User: The target is a DUF3127 domain-containing protein from Prevotellaceae.

Target sequence: MEFTGKIKVVLPEVSGTSSHGEWKSQQYVVETEEQYPKRLLFEVFGAEKIQQFDIHEGEKVTVSFDPTAREHEGKWFGSNRAWNIVKL

Starting antibody Fv, numbered sequentially along each chain: VH: QVQLKQSGAELMKPGASVKISCKATGYYFGYYYMEWVKQRPGHGLEWIGEINPDEGTINYNEKFKGKATLTADTSSNTAYMQLSSLTSEDSAVYYCARNGEFGFPPPTDDGMEFWGQGTSVTVSS VL: DIQLTQSPASLSASVGETVTITCRASGNVKKSLAWYQQKQGKSPQLLVYNADKLADGVPSRFSGSGSGTQYSLKINSLQPEDFGNYYCQHSYKGTITFGGGTKLELK

The two are predicted to dock like this:
Amino acid sequence: MEFTGKIKVVLPEVSGTSSHGEWKSQQYVVETEEQYPKRLLFEVFGAEKIQQFDIHEGEKVTVSFDPTAREHEGKWFGSNRAWNIVKL
Amino acid sequence: QVQLKQSGAELMKPGASVKISCKATGYYFGYYYMEWVKQRPGHGLEWIGEINPDEGTINYNEKFKGKATLTADTSSNTAYMQLSSLTSEDSAVYYCARNGEFGFPPPTDDGMEFWGQGTSVTVSS
Amino acid sequence: DIQLTQSPASLSASVGETVTITCRASGNVKKSLAWYQQKQGKSPQLLVYNADKLADGVPSRFSGSGSGTQYSLKINSLQPEDFGNYYCQHSYKGTITFGGGTKLELK
Repeated sequence: MEFTGKIKVVLPEVSGTSSHGEWKSQQYVVETEEQYPKRLLFEVFGAEKIQQFDIHEGEKVTVSFDPTAREHEGKWFGSNRAWNIVKL
Repeated sequence: QVQLKQSGAELMKPGASVKISCKATGYYFGYYYMEWVKQRPGHGLEWIGEINPDEGTINYNEKFKGKATLTADTSSNTAYMQLSSLTSEDSAVYYCARNGEFGFPPPTDDGMEFWGQGTSVTVSS
Repeated sequence: DIQLTQSPASLSASVGETVTITCRASGNVKKSLAWYQQKQGKSPQLLVYNADKLADGVPSRFSGSGSGTQYSLKINSLQPEDFGNYYCQHSYKGTITFGGGTKLELK
């Protein structure tokens, strides 16, 4: 899936230690430039991908992402994982 | 359905290198850790290492650093393991196996639910 | 590094019996422990993860239990297809270790 807009928010990095070792992730909000704006919360996993994409507030981007969901204790949580960023 | 297909058996000479492939189908390859496991007759299962196929980051068993090199190609959904400087102790069946999801943090530890069929490597004396 | 010691190394049992295989860790693995079955000539198959969670498609006659350093796999009402090798495995901060295995032979 693709979403094109302007980066509205760069949320703080989140990190932890799992059985796979240390991990890092970061979420962003991108907003369309139209009369009734739409917003996408998307996520970049991994310190190297975060550095590679190098996303800043105000940048115009096309986000390539996959919607995903995970169940935990009978509740479902959604995420939009980005696999590519194109700066415009 | 999830499937891991490994490359075929290899007969190798001492000192050579071999590269084993593990092609994934039926899931998003870049969202799950891939494990590599060695099994020699009489030695059970021995973990080699784990790759995050998206970043290319690797956790090696220290015993296999310098012996094994793990890589992944997300364009072909294929994980690779190269074994260098082969000796008779490298004669074994090698498995790839999918572990937990990291595409939705925190990463999970689901165990190794899906395994390749194994690749036999025989190093001639 | 944490070491895993499985016992017994081998056992024989009859169809319909209940068997228990144990896995002792050299340190606390905090239920980060899995069990695998491997039949001769086949790949391993996950039975249990997180000490006591049954993997999808695994018969309910299999169960895992334990905490800290002591873990067990129990097989109720043993079936002919249950013979083979069983391995425990733990994961901690990017390191994975297997137990030495237990061979289960059907009489």

Reply: Nothing here is measured; all structures and effects on binding are a model's predictions.

User: Round one is L:G94D, with L: and H: marking the binder's light and heavy chains and target residues left unprefixed. In CDR-L3, L:G94 makes a backbone-to-backbone hydrogen bond with S19. Would the mutation help or hurt the interaction?

Reply: Hurt, the model predicts. No reliable binding mode emerges, perhaps because this spot needs glycine's small size. The starting design remains the incumbent, the best so far, on which each round builds.

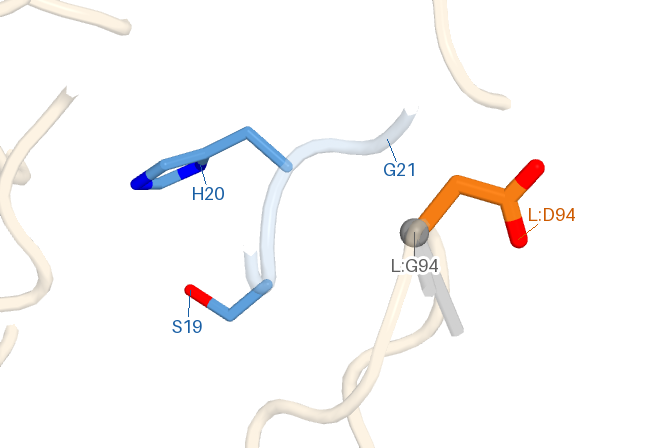
L:G94D beside S19, H20 and G21, with the old side chain gray, the new one orange and target residues blue. These views use one predicted model apiece and draw its polar contacts as dashes; the text goes by what most predictions agree on, which may be fewer bonds.

User: In CDR-H3, H:D109 rests against S19 and hydrogen-bonds to it. Does H:D109Y improve binding?

Reply: No, it is a predicted regression. The complex becomes uncertain, and either added bulk or lost charge could be responsible.

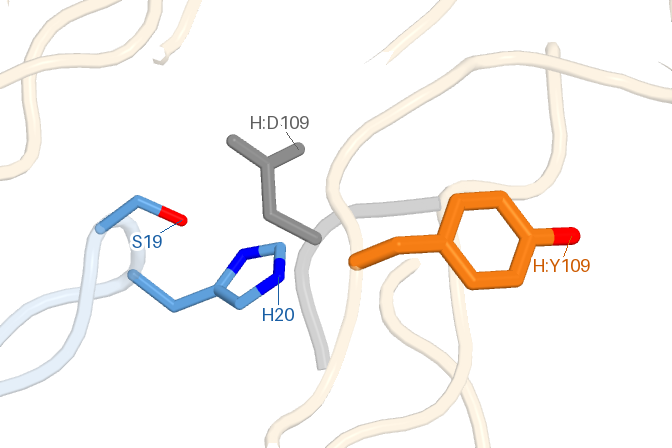
H:D109Y near S19 and H20, overlaid on the earlier design's pose.

User: In the same loop, H:P107 nestles against S18, W23 and F45. True or false: H:P107E weakens binding.

Reply: True, as modelled, and the variant cannot be placed reliably. A carboxylate probably suits these aromatic rings less than proline's nonpolar ring does.

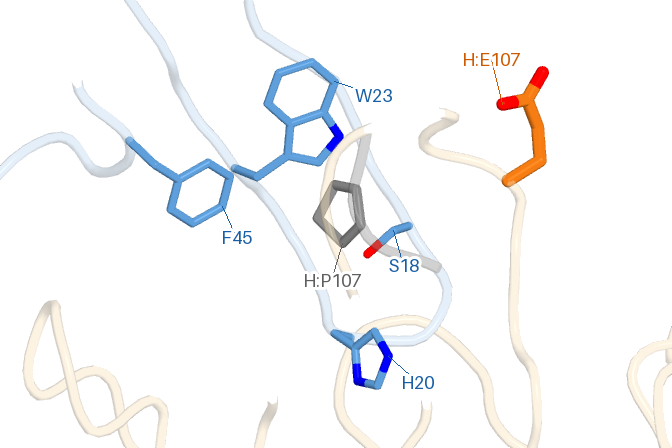
H:P107E near S18, H20, W23 and F45, overlaid on the earlier design's pose.

User: Back at the aspartate touching S19, would H:D109N help or hurt?

Reply: It is predicted to hurt, again without a dependable pose. Asparagine is about aspartate's size, which suggests that the negative charge matters.

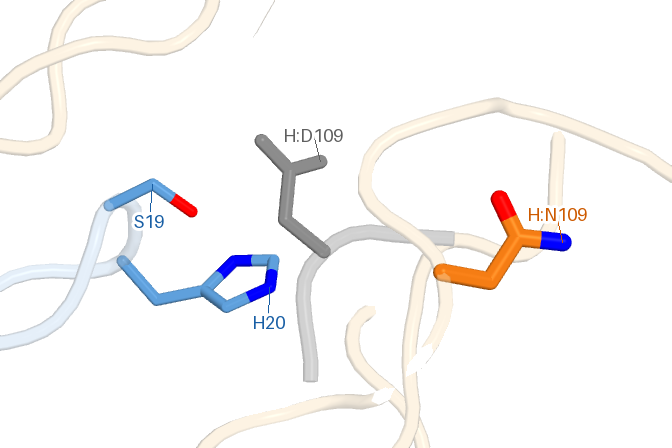
H:D109N near S19 and H20, overlaid on the earlier design's pose.

User: H:Y28 in CDR-H1 has no lasting target contact, while H:F102 in CDR-H3 leans on F45. Is H:Y28R/H:F102M an improvement?

Reply: Yes, a predicted improvement, and it becomes the incumbent. H:R28 forms a salt bridge with D66 and lies against W83, though H:Y31 loses its hydrogen bond to D66. H:M102 keeps F45, reaches R81 and bonds to R70 through its backbone. Charge pairing and flexible packing may both contribute, but neither mutation is tested alone.

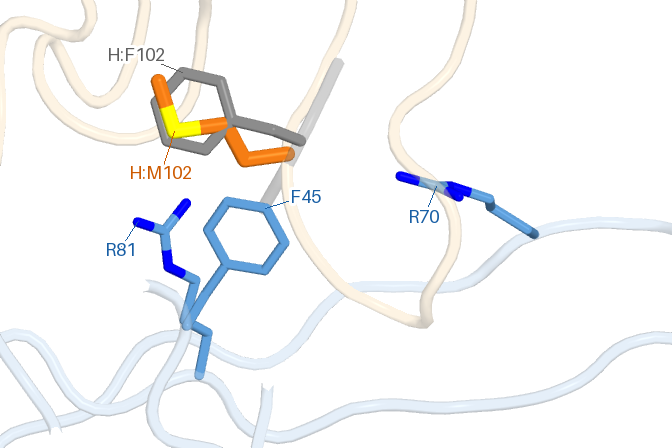
H:F102M with F45, R70 and R81.

User: H:D54 in CDR-H2 forms salt bridges with K49 and R81, and H:P107 still touches S18, W23 and F45. True or false: H:D54Q/H:P107Y makes a weaker binder.

Reply: True, far weaker by prediction, with no trustworthy pose. Glutamine cannot keep the salt bridges and tyrosine may crowd the proline's site; either could be to blame.

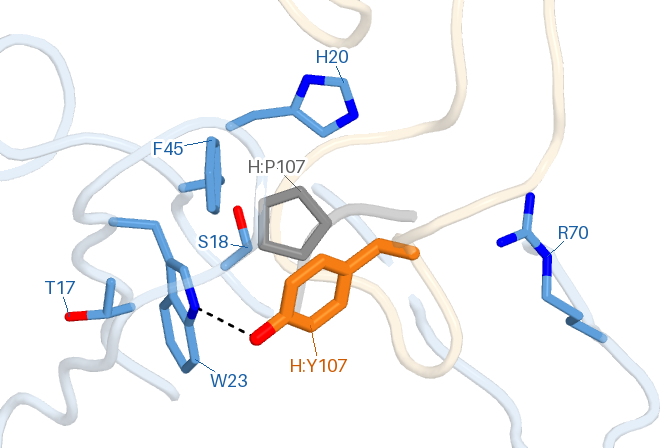
H:P107Y with S18, H20, W23, F45 and R70.

User: The backbone of H:G103 in CDR-H3 hydrogen-bonds to R70. Would H:G103F help or hurt?

Reply: Hurt, according to the model. The ring meets T68, but that R70 bond disappears, as do the bonds from H:G30 and H:Y31 to R81. Fitting the ring seems to disturb the CDR-H1 contacts.

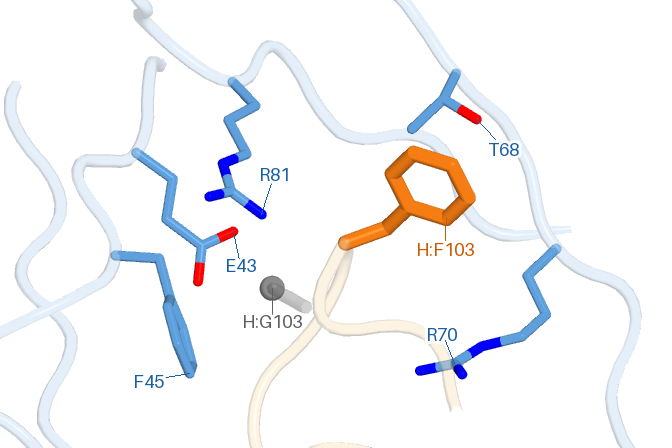
H:G103F with F45, T68, R70 and R81.

User: H:T108 in CDR-H3 touches R70, and its backbone bonds to H20. Does H:T108D improve binding?

Reply: No, predicted binding regresses. The aspartate loses both contacts and only grazes H72, while the H:E101 salt bridge to R70 breaks. An extra acid near that arginine apparently rearranges the loop instead of pairing with it.

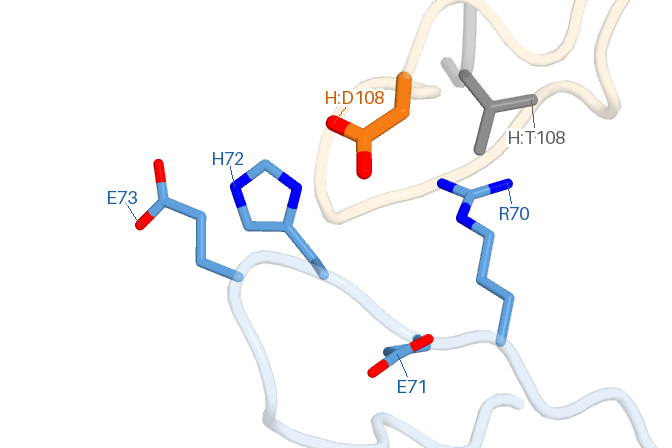
H:T108D with R70, E71, H72 and E73.

User: In CDR-H2, H:E50 touches and hydrogen-bonds to H20, while H:D54 pairs with K49 and R81. True or false: H:E50Y/H:D54W weakens binding.

Reply: False; predicted binding barely shifts, so the incumbent stays. H:Y50 still touches H20, now bonding to its backbone. H:W54 lies against F45, K49, F53 and W83 and hydrogen-bonds to F45 and K49. The new packing may offset the lost salt bridges.

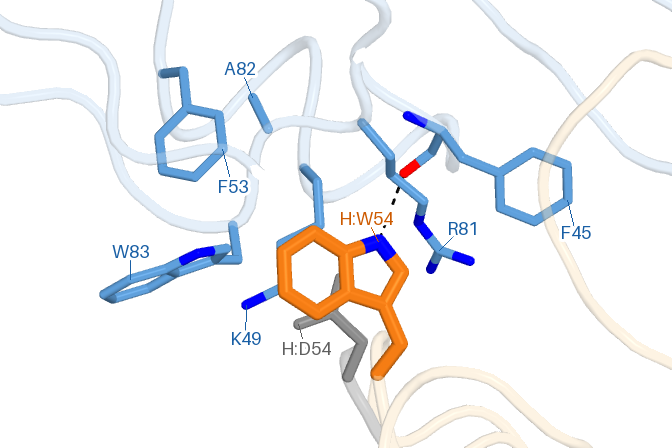
H:D54W with F45, K49, F53, R81 and W83.

User: H:E55 in CDR-H2 hydrogen-bonds to the backbone of A47, E48 and K49, and L:S91 in CDR-L3 just brushes S19. Would H:E55D/L:S91V help or hurt?

Reply: Hurt badly, in the prediction, leaving no credible pose. Glutamate appears to cap the start of a target helix, which the shorter aspartate may not reach, though the valine could also contribute.

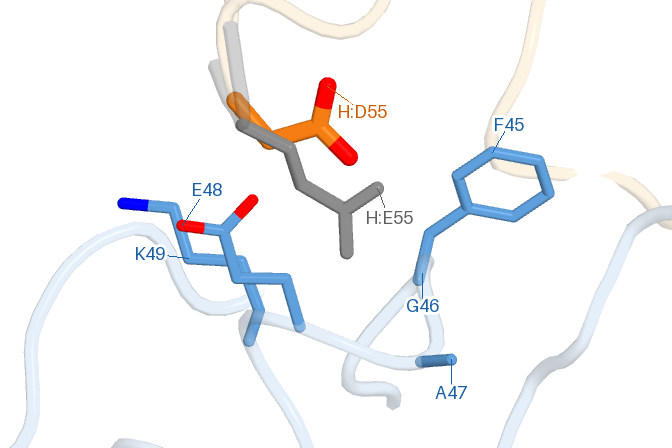
H:E55D with G46, A47, E48 and K49.

User: H:T57 in CDR-H2 only skims E48, as L:S91 does S19. Is H:T57S/L:S91N an improvement?

Reply: No, a computed regression. L:N91 settles against S19, but H:S57 holds no steady contact and H:E55 loses its bond to K49. The gain at S19 may not repay a loosened helix cap.

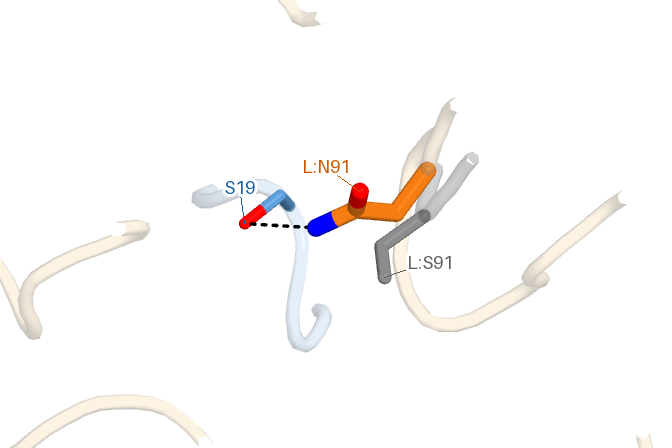
L:S91N beside S19.

User: H:P106 in CDR-H3 sits against W23, with a backbone bond to R70. True or false: H:P106E weakens binding.

Reply: False, predicted binding strengthens, and this becomes the incumbent. Glutamate keeps both contacts, while H:Y31 regains its bond to D66 and the H:F104 backbone its bond to R70. The unchanged local contacts do not explain the gain; removing proline may let the loop relax.

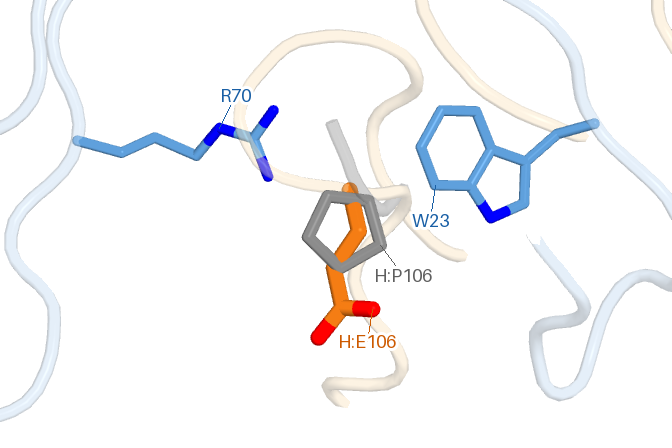
H:P106E with W23 and R70.

User: H:Y33 in CDR-H1 presses against H20. Would H:Y33W help or hurt?

Reply: It is predicted to hurt greatly. Tryptophan still touches H20, but the bonds from H:Y31 to R81, H:E55 to K49 and H:M102 to R70 vanish. The larger ring may shift the surrounding loops.

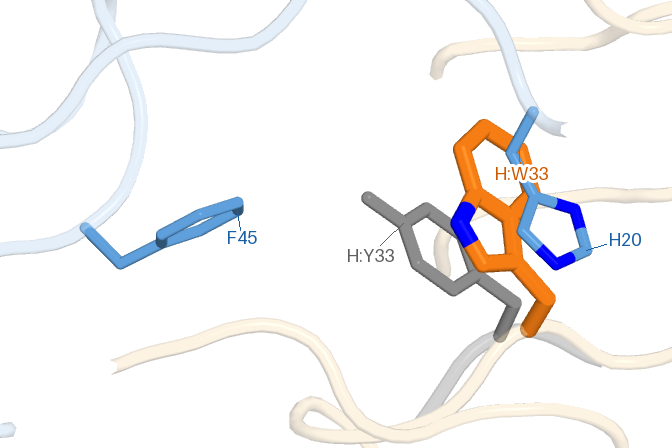
H:Y33W with H20 and F45.

User: H:G103 still bonds to R70 through its backbone. Does H:G103F improve on the present incumbent?

Reply: Yes, modelled binding improves, making this the new incumbent. The ring now lies against R70, F77, G78 and S79. Only H:P106E distinguishes this from the earlier attempt, so losing that proline plausibly lets phenylalanine reach a better site.

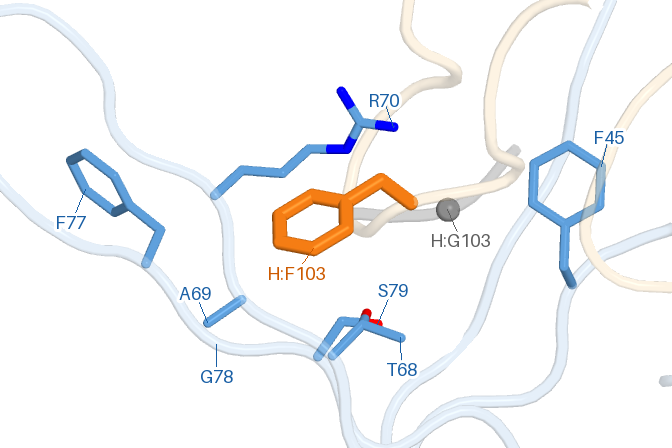
H:G103F with R70, F77, G78 and S79.

User: H:D109 now simply rests against S19. True or false: H:D109S makes a weaker binder.

Reply: True, much weaker in the model. Serine hydrogen-bonds to S19, yet H:F103 loses F77. Tyrosine, asparagine and serine all remove the negative charge, which may help organize the loop.

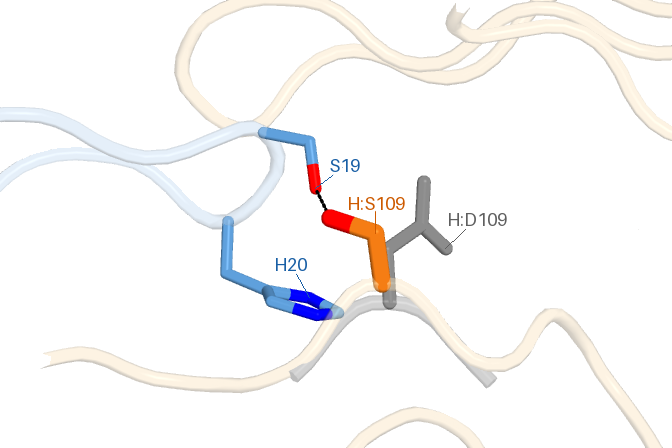
H:D109S with S19 and H20.

User: H:P107 contacts W23 and F45, and L:K93 in CDR-L3 touches T17. Would H:P107F/L:K93N help or hurt?

Reply: Hurt severely, by prediction. L:N93 keeps T17 and adds a backbone bond with S18, but H:F107 moves to R70, H72 and F77. Leaving W23 and F45 is a plausible cause, though the mutations are not separated.

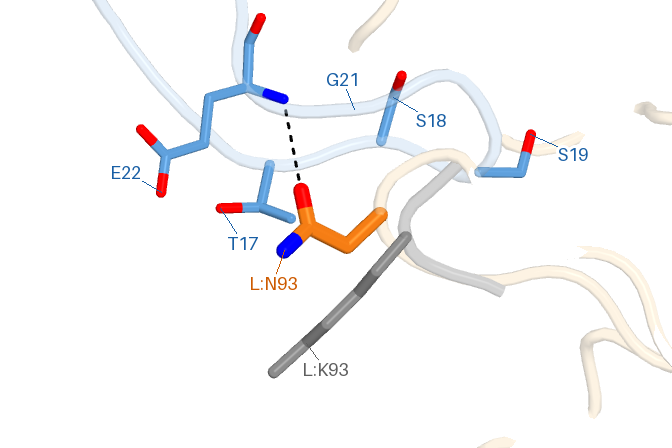
L:K93N with T17, S18 and S19.

User: H:E55D/H:P107F changes the glutamate holding the backbone of A47 to K49 and the proline against W23 and F45. Is it an improvement?

Reply: No, a large predicted regression. H:D55 loses those hydrogen bonds while staying near the like-charged E48, and H:F107 again shifts to H72 and F77. Both changes probably give up useful anchors.

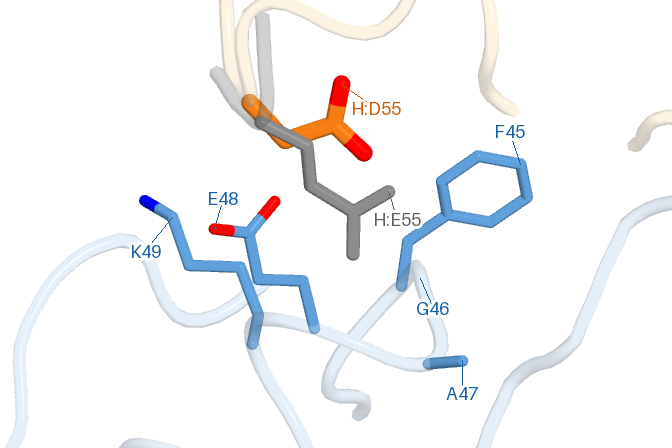
H:E55D with F45, G46, A47, E48 and K49.

User: H:T108 still touches R70 and bonds to H20. True or false: H:T108D weakens the present incumbent.

Reply: True, predicted binding is far weaker, with no convincing pose. Aspartate loses in both backgrounds, suggesting that threonine helps seat the loop between H20 and R70.

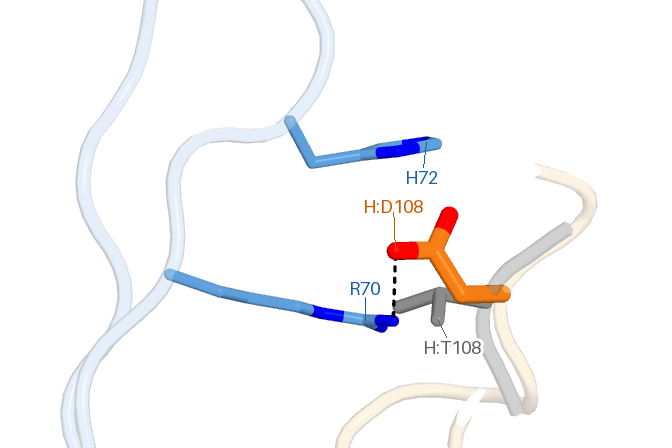
H:T108D with R70 and H72.

User: Which design comes out best overall?

Reply: The one carrying H:Y28R/H:F102M/H:G103F/H:P106E. It is predicted to bind far better than the start, with moderate confidence in its modelled interface.

Final sequence: VH: QVQLKQSGAELMKPGASVKISCKATGYRFGYYYMEWVKQRPGHGLEWIGEINPDEGTINYNEKFKGKATLTADTSSNTAYMQLSSLTSEDSAVYYCARNGEMFFPEPTDDGMEFWGQGTSVTVSS VL: DIQLTQSPASLSASVGETVTITCRASGNVKKSLAWYQQKQGKSPQLLVYNADKLADGVPSRFSGSGSGTQYSLKINSLQPEDFGNYYCQHSYKGTITFGGGTKLELK

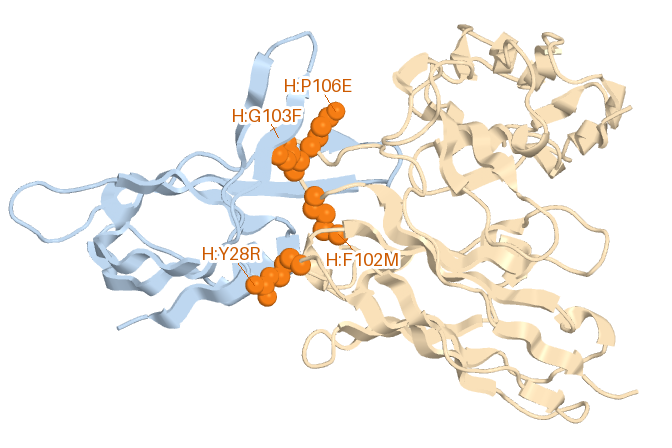
The whole final complex, with the target pale blue, the binder pale orange and side chains that differ from the start as orange spheres.

User: What does this target want from a binder?

Reply: The predictions favor an interface carried mostly by the heavy chain, with matched charges: H:R28 against D66, H:D54 against K49 and R81, and H:E101 and H:D110 against R70. Tryptophan at H:54 with tyrosine at H:50 is a roughly even alternative. H:55 seems to need glutamate's reach to cap the helix at A47 to K49.

In CDR-H3, they favor methionine at H:102 against F45 and R81, tested only alongside H:R28, and a compact proline at H:107 against W23 and F45. Phenylalanine at H:103 helps predicted binding only once glutamate replaces proline at H:106. Around S19 and H20, they favor keeping H:Y33, H:T108, H:D109 and L:G94.

They argue against neutralizing H:109, enlarging H:33, or placing acids at H:107, H:108 or L:94. Aromatics at H:107 and a shorter acid at H:55 also look unfavorable, although that evidence comes only from paired mutations.